The starting design is an antibody Fv, made of a heavy chain (HC) and a light chain (LC), that sits against a DUF2787 domain-containing protein from Alteromonadales. All structures and binding outcomes described here come from computation, not from measurement.

Target sequence: MSHSIIRHRGLRLPARFYRKLESILAKNPGIQTGGITLNFRDENYSAEHGGYHPVEIRLDKEGDKWILCYVTDFAYAGLAAELEKDIDVCFISELFYSRLTGMMPLGRVKPFVRTFIENFIAYCDMGVYKLELSTD

Starting design: VH: EVKLVESGGGLVAPGGSLKLSCAASGFFSLNEILSWVRQTPEKRLEWVAYIDVVTDEPYYPDTVKGRFTISRDNAKNTLYLQMSSLKSEDTAIYYCIRKSSSSEYWGQGTTLTVSS VL: DVLMTQTPLSLPVSLGDQASISCRSSQTLLNKQGEQRLEWYLQKPGQSPKLLIYRASKLQSGVPDRFSGSGSGTDFTLKISRVEAEDLGVYYCFQFINDTMTFGGGTKLEIK

Here is the predicted structure of the unmutated complex.
């Protein structure tokens, strides 16, 4: 019966973020071990016309609760128009990655991470994403 | 379409001060590097300041540290460079640069001449 | 500080020639994520610099595929397979590691 995600103490992420993820987990109750990867994709996003960057969220099952592992987005880059990791927030390692500047401690970027997550929720509310799930 | 317009260049005596502005079209995004780069008369390119929007922290090379200050006004969508204790070596074209994950824009430049 | 040395300083060519420009850094430009943090810029006469190549070898959007970048660590090369008139100008390598930015001294590509 637990769809509860352990709240990250240091970042104070929006309650709406956790509730959205918990709602998704509630619809997939068969996962016993391992975890779930959520892929949010704007079907209209292209290198030529832009759009909303794809987002991947990983959660691992730990006992009766879930652990938020990372939130990563991707952007088209270069002539080949390949999707590349753009922002990566890893809650497990407490590391932040930006394609522009590379790796730094998560504690240096708390306000940015909160805004990044708030924007993701707003885009969800706008209905821009198609959600795809995968399990281990 | 992003457009960057620098202004505030001119002729200044050694030891003087000047503030450059860079008006940007569109909002600064959450994940950008905003910077000032100068080009000397010898065509060398030199970084003089940047802000990492993610950390909101400014950075400077030793050659200008303590003399130059980069700042921004998000409401006005404007980047600034306050320069003081100017030297003849500061004579250059000053470019405003906006770098995001997918794009990079340079302004047309504004010229600073430090001469007696 | 990371020093960036470009060679040659001037590269006279005929149209259609292959051109090769070298950039050497005083420190490795490989970061912990395995990325070569080296970029190449072209400044055409009367224009501001424009990004050509990022992460040593990846072409920026809109850049012709006659441009290529290679190298790793401290040694990097920009090549143009067949020089066209629009390729003339000054080429700069650029690094951004450890919170500092450094440009190379430039290489002027010009007609013989």
């Amino acid at each position: 019966m637990s769809h509860s995600i352990i709240r990250h103490r240091g970042l104070r992420l929006p309650a709406r973020f956790y509730r959205k993820l918990e709602s998704i987990l509630a619809k997939n109750p068969g996962i016993q071990t391992g975890g779930i990867t959520l892929n949010f994709r704007d079907e209209n996003y292209s290198a030529e016309h832009g759009g909303y960057h794809p987002v991947e969220i990983r959660l691992d099952k730990e006992g009766d609760k879930w652990i938020l592992c990372y939130v990563t987005d991707f952007a088209y880059a270069g002539l080949a128009a390949e999707l590349e990791k753009d922002i990566d927030v890893c809650f497990i390692s407490e590391l932040f990655y930006s394609r522009l500047t590379g790796m730094m401690p998560l504690g240096r970027v708390k306000p940015f991470v909160r805004t990044f997550i708030e924007n993701f929720i707003a885009y969800c509310d706008m209905g821009v994403y198609k959600l795809e799930l995968s399990t281990d | 379409e992003v457009k960057l317009v620098e202004s505030g260049g001119g002729l200044v005596a050694p030891g003087g001060s000047l503030k450059l502005s860079c008006a940007a079209s569109g909002f600064f995004s959450l994940n950008e590097i905003l910077s000032w780069v100068r080009q000397t008369p010898e065509k060398r390119l030199e970084w003089v300041a940047y802000i990492d929007v993610v950390t909101d922290e400014p950075y400077y090379p030793d050659t200008v540290k303590g003399r130059f200050t980069i700042s921004r006004d998000n409401a006005k969508n404007t980047l600034y460079l306050q320069m003081s204790s100017l030297k003849s070596e500061d004579t250059a074209i000053y470019y405003c640069i906006r770098k995001s994950s997918s794009s990079e824009y340079w302004g047309q430049g504004t010229t600073l001449t430090v001469s007696s | 500080d990371v020093l960036m040395t470009q060679t040659p300083l001037s590269l006279p060519v005929s149209l259609g020639d292959q051109a090769s420009i070298s950039c050497r850094s005083s420190q490795t430009l490989l970061n912990k994520q395995g990325e070569q943090r080296l970029e190449w810029y072209l400044q055409k006469p009367g224009q501001s610099p424009k990004l050509l190549i990022y992460r040593a070898s990846k072409l920026q959007s809109g850049v012709p595929d006659r441009f290529s970048g290679s190298g790793s660590g401290t040694d990097f090369t920009l090549k143009i397979s067949r020089v066209e008139a629009e390729d003339l100008g000054v080429y700069y390598c650029f690094q951004f590691i450890n919170d500092t930015m450094t440009f190379g001294g430039g290489t002027k590509l010009e007609i013989k």

Numbering runs sequentially along each chain rather than following an antibody scheme. Antibody residues are marked HC or LC, and unmarked residues belong to the target.

The HC covers a largely hydrophobic patch, formed by I87 and F96 on the target's strands and V109 and F112 on a helix, and it also pairs with R108. The LC reaches Y97, E84 and the loop carrying G78 and L79. Both chains meet around R99, L100 and T101. Each candidate is made from the best design so far and compared with it.

The first candidate carries LC E35→I, in CDR-L1, and is far less likely to bind, by the model. The glutamate hydrogen-bonds to Y97, whereas with isoleucine the antibody cannot be placed reliably on the target. A hydrocarbon side chain cannot accept a bond from the tyrosine hydroxyl, which may account for the loss.

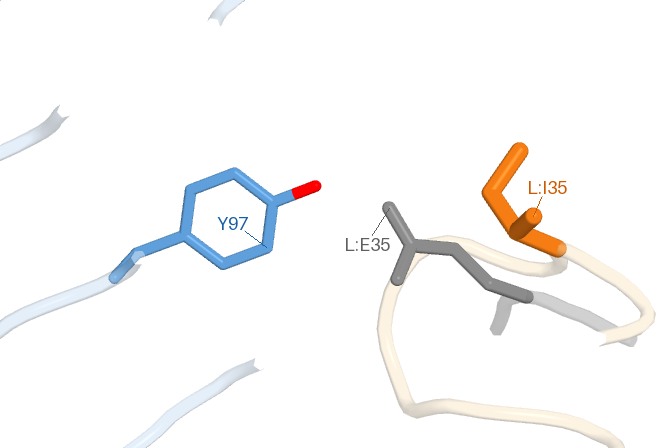
LC E35→I is laid onto the earlier design's pose beside Y97, with the old side chain in gray, the new one in orange and the target in blue. Only one of the repeated predictions is pictured each time, with dashes for its possible hydrogen bonds; some don't hold up in repeat predictions, and the text doesn't count them.

HC V54→F, in CDR-H2, comes out far behind in the prediction. The valine nestles against F96, V109 and F112, and the phenylalanine version has no dependable pose. An aromatic ring matches the greasy character of this site but probably needs more room than it offers.

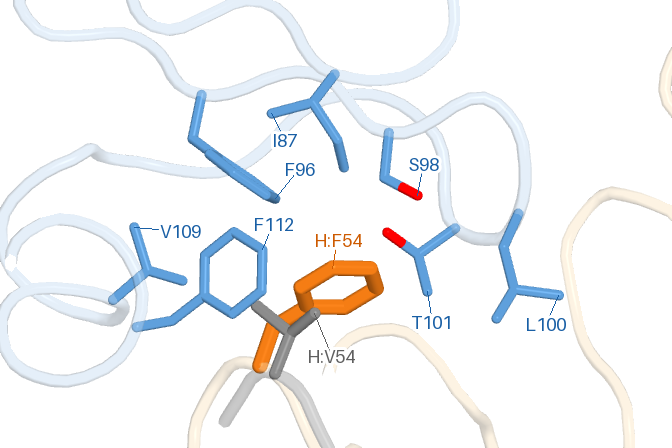
HC V54→F is shown among target residues including F96, V109 and F112.

Pairing HC I33→H in CDR-H1 with LC Q33→S in CDR-L1 makes the antibody much less likely to bind, by the model. The isoleucine rests on L100 and T101, and the glutamine on Y97 and M103. After the change, the arrangement of the complex is uncertain. Histidine brings polarity to a nonpolar contact and serine has little reach, so either could be responsible.

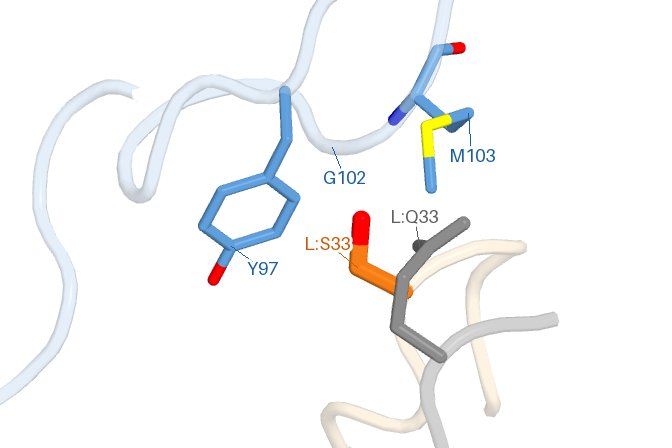
LC Q33→S is overlaid on the earlier design's pose, with Y97, G102 and M103.

With LC Q60→E, in CDR-L2, the candidate comes out ahead in the prediction. Both glutamine and glutamate only graze L79. The gains appear some way off, where HC L30 now leans on F116 and HC N31 hydrogen-bonds to D86. The added charge may shift how the antibody settles, but the local contacts do not explain the result. This becomes the best design so far, and LC E60 is carried forward.

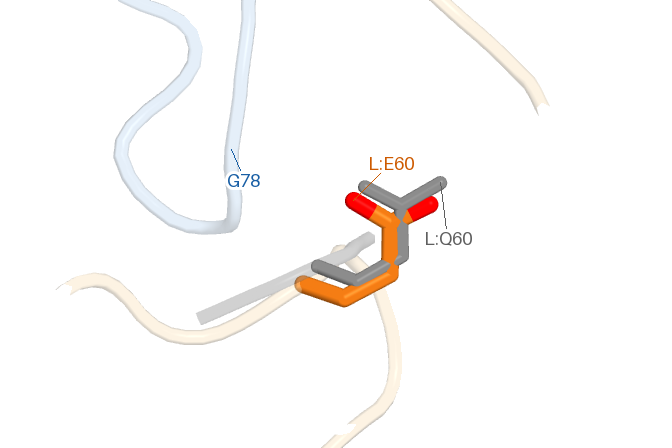
LC Q60→E is shown near G78.

The next candidate combines HC N31→Q in CDR-H1 with LC F96→E in CDR-L3, and it falls far behind in the prediction. The asparagine hydrogen-bonds to D86 and S98 while lying against I87 and L100, and the phenylalanine covers T101. The mutant yields no trustworthy pose. A longer amide could overshoot its partners, and a charge in place of a ring could be costly to bury, but the two effects cannot be separated.

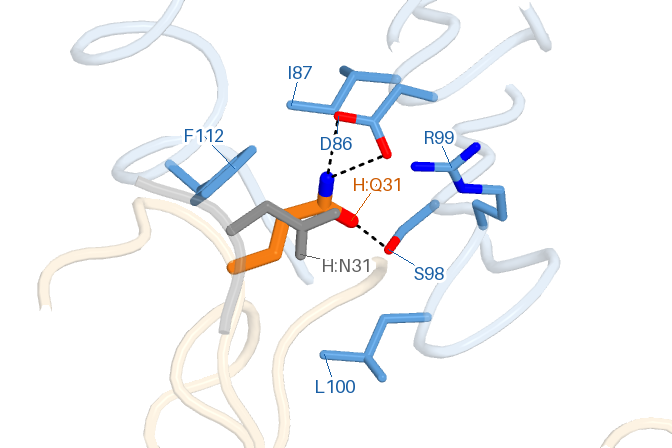
HC N31→Q is shown with neighbours including D86, I87, S98 and L100.

LC S61→F, in CDR-L2, leaves the antibody about as likely to bind, by the model. Serine and phenylalanine alike just brush G78 and L79. The position seems to lie at the rim, where a ring fits but finds little to hold. The serine stays.

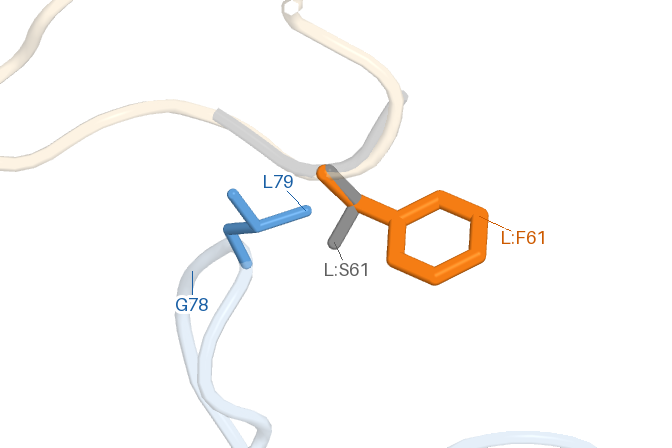
LC S61→F is shown beside G78 and L79.

Shortening an acid in CDR-H2, HC E57→D, puts the candidate behind in the prediction. Aspartate keeps the salt bridge to R108, but LC E35 no longer presses against Y97, and LC K58 loses its salt bridge to E84. Reaching the arginine with a shorter side chain may pull the antibody out of position, so length appears to matter along with charge.

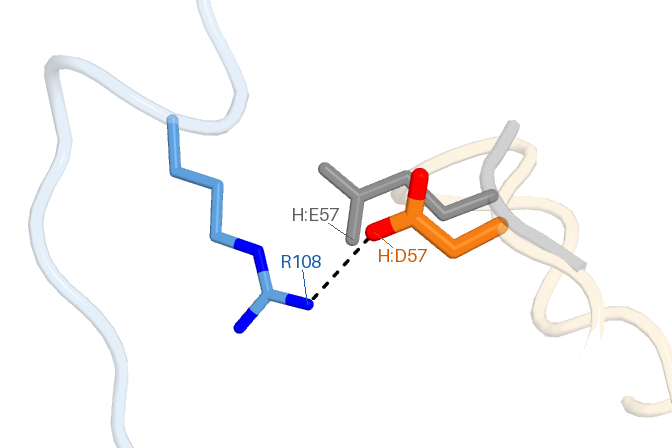
HC E57→D is shown with R108.

A candidate with HC Y59→L, also in CDR-H2, is less likely to bind, by the model. The tyrosine hydrogen-bonds to R108, while leucine keeps no lasting contact with the target. This mutation removes both the hydroxyl and the aromatic ring, so it cannot show alone which is missed.

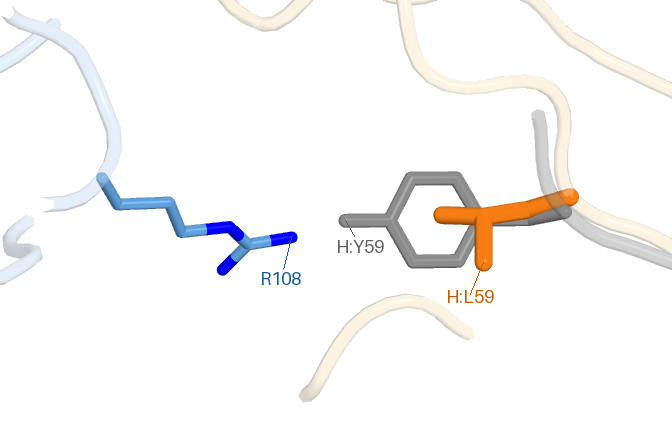
HC Y59→L is shown next to R108.

For LC E35→S, the prediction drops far behind. In the best design so far, the glutamate both hydrogen-bonds to Y97 and lies against it. With serine, the model settles on no clear pose. Since a small polar residue fares as poorly as the hydrophobic isoleucine, the site probably needs glutamate's reach and its carboxylate.

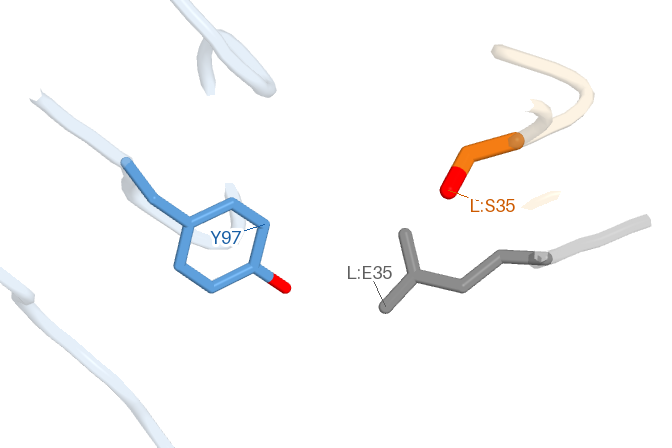
LC E35→S is shown with Y97.

Together, HC V53→T in CDR-H2 and HC S101→A in CDR-H3 come out behind in the prediction. Neither residue at HC 53 holds a stable contact with the target. The hydrogen bond from HC 101 to R99 survives, as it uses the antibody's backbone, but HC N31 slips off L100. Either mutation might subtly reshape its loop, and the contacts do not say which.

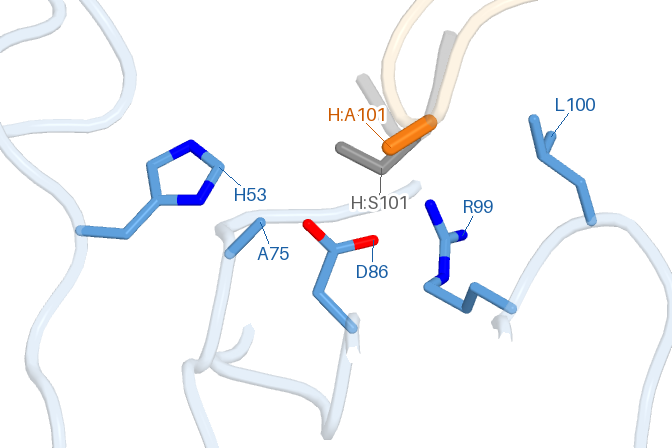
HC S101→A is shown with nearby target residues including D86, R99 and L100.

LC Y54→R, a framework mutation beside CDR-L2, is far less likely to bind, by the model. The tyrosine lies against G78 and hydrogen-bonds to its backbone, while the arginine version cannot be positioned with confidence. Glycine leaves the backbone exposed, which suits a flat ring. A flexible cation may fit poorly there, especially with LC R55 and the target's R99 nearby.

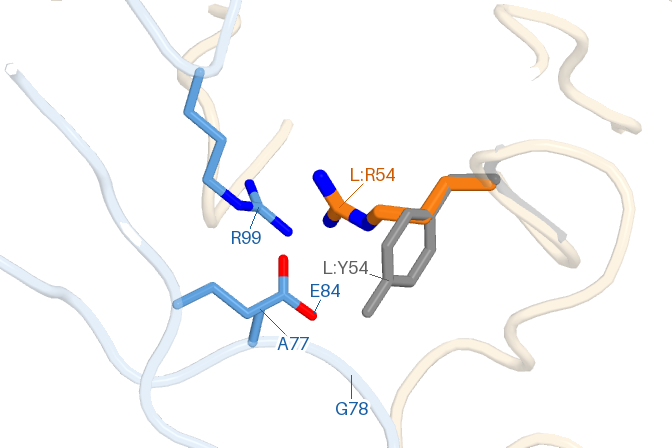
LC Y54→R is placed on the earlier design's pose, with A77, G78, E84 and R99.

When HC S101→A is joined by LC D99→F in CDR-L3, the candidate lands far behind in the prediction. Beforehand, the serine's backbone bonds to R99 and the aspartate forms a salt bridge with R108. Afterwards, no reliable pose emerges. Alanine kept that backbone bond in the earlier pairing, so suspicion falls on the lost acid, though neither mutation is tested alone.

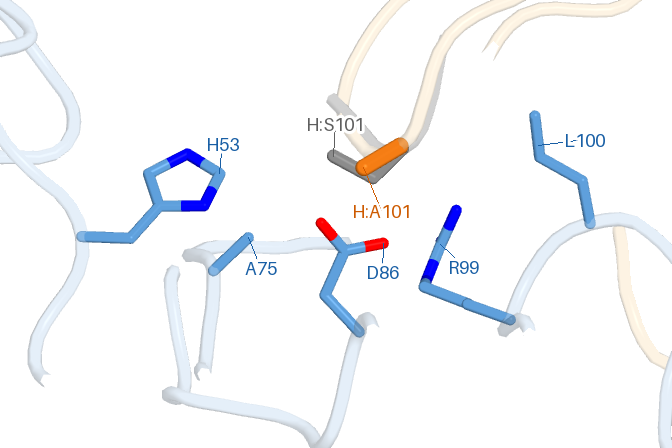
HC S101→A is shown amid H53, A75, D86, R99 and L100.

HC N31→R with HC D52→N, in CDR-H1 and CDR-H2, is less likely to bind, by the model. The arginine trades hydrogen bonds to D86 and S98 for salt bridges to D73 and D86, and it lies along I87, F112 and F116. HC 52 only skims T101 and M104 in either form. Although HC S101 gains contact with R99, HC L30 loses F112 and F116, and LC F96 loses T101. The arginine may be displacing useful hydrophobic contacts, though the removed charge at HC 52 could also contribute. New salt bridges do not guarantee a better prediction.

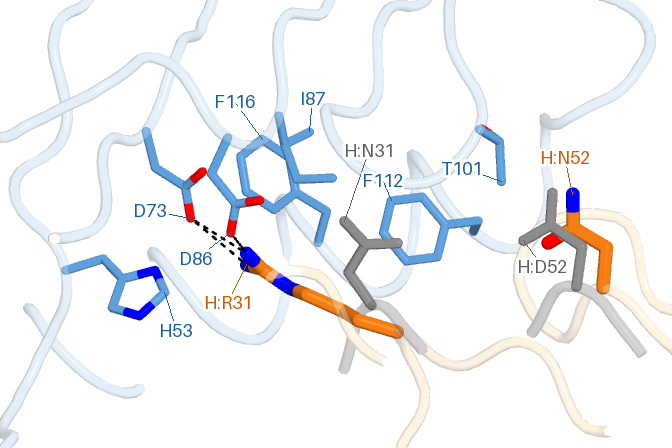
HC N31→R and HC D52→N are shown with target residues including D73, D86, I87, F112 and F116.

Combining HC V54→P in CDR-H2 with HC S103→G in CDR-H3 sends the candidate far ahead in the prediction. Proline keeps the contacts with F96 and F112 but lets go of V109, and HC 103 has no sustained target contact before or after. Elsewhere, LC Y54 gains a hydrogen bond to E84 and LC R55 gains one to Y97, while HC S101 loses its backbone bond to R99.

Proline is compact, unlike the phenylalanine tried here, and may steady its loop, while glycine may let CDR-H3 relax. Neither can take the credit alone. Both mutations are carried forward in the new best design so far.

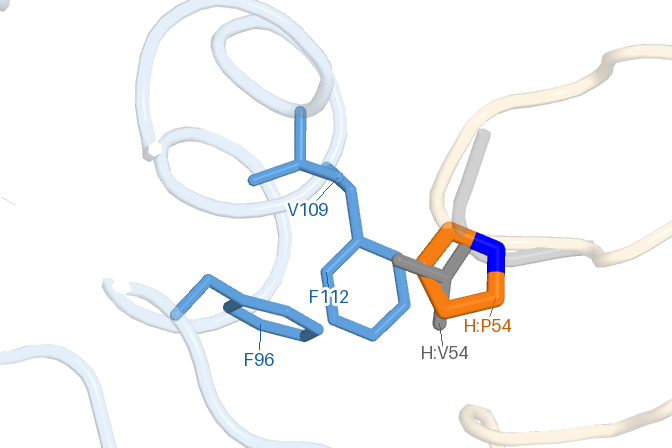
HC V54→P is shown with F96, V109 and F112.

HC T55→L in CDR-H2, along with LC Q33→E, comes out behind in the prediction. Leucine keeps threonine's contacts with M104 and R108 and adds V109, while glutamate rests on Y97 and M103 as glutamine does. However, HC P54 loses F96 and HC L30 loses F116. The bulkier leucine may lift its neighbours off the hydrophobic patch, or the new charge may be unwelcome beside methionine.

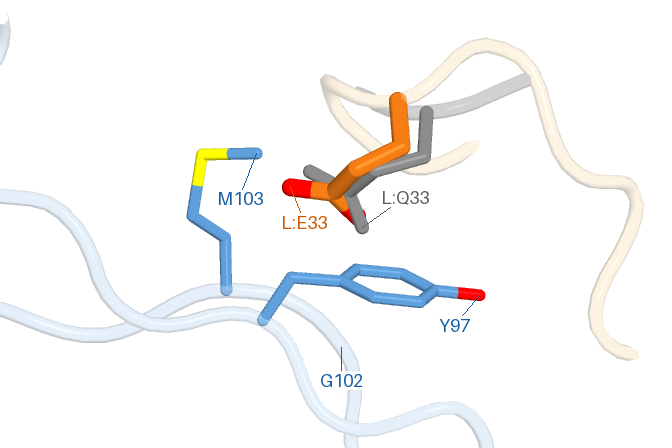
LC Q33→E is shown with Y97, G102 and M103.

With HC Y59→F, the candidate comes out level in the prediction. The hydrogen bond to R108 disappears, and the ring makes only glancing contact with it. Leucine did worse here, albeit in an earlier background, which suggests that the aromatic ring matters more than the hydroxyl. The tyrosine is retained.

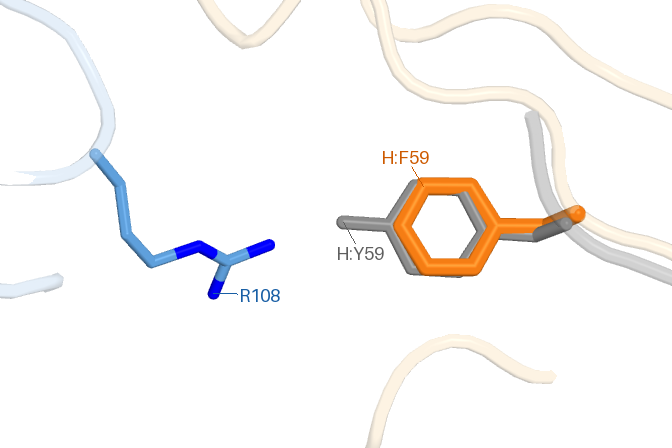
HC Y59→F is shown beside R108.

The best design overall carries LC Q60→E, HC V54→P and HC S103→G. It is far more likely to bind than the starting design, by the model, and its interface is predicted with confidence.

Final design: VH: EVKLVESGGGLVAPGGSLKLSCAASGFFSLNEILSWVRQTPEKRLEWVAYIDVPTDEPYYPDTVKGRFTISRDNAKNTLYLQMSSLKSEDTAIYYCIRKSSSGEYWGQGTTLTVSS VL: DVLMTQTPLSLPVSLGDQASISCRSSQTLLNKQGEQRLEWYLQKPGQSPKLLIYRASKLESGVPDRFSGSGSGTDFTLKISRVEAEDLGVYYCFQFINDTMTFGGGTKLEIK

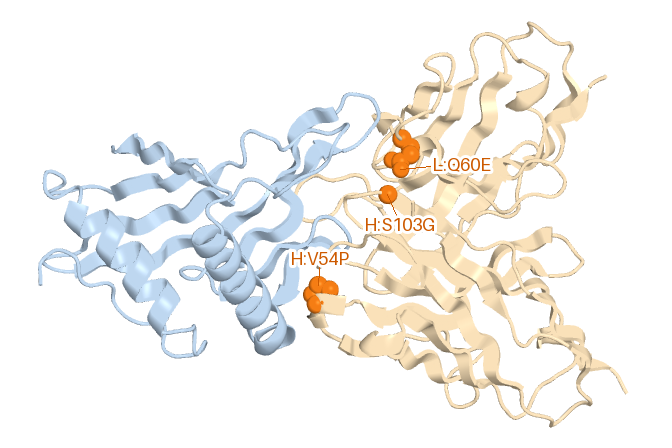
The final complex is shown with the target in pale blue, the antibody in pale orange and the side chains that differ from the start as orange spheres.

Against this target, the predictions favor compact nonpolar side chains on the hydrophobic patch, with proline at HC 54 against F96 and F112 and leucine at HC 30 against F112 and F116. Around the R99 and L100 loop, they favor keeping asparagine at HC 31 for D86 and S98, and hydrophobic cover from HC I33 and LC F96, although these positions were changed only in pairs. R108 is best met by glutamate at HC 57, with an aromatic ring at HC 59 and probably an acid at LC 99. Y97 calls for glutamate at LC 35, and G78 for tyrosine at LC 54. LC R55 and LC K58, never varied, supply the positive charges opposite E84.

The predictions argue against a bulky ring at HC 54, a shorter acid or a leucine facing R108, and the tested replacements for LC E35 and LC Y54. They also disfavor new contacts that come at the expense of the hydrophobic patch. The favored mutations largely preserve the existing contacts, and those at LC 60 and HC 103 hardly meet the target at all, so positions bordering the interface are worth exploring too.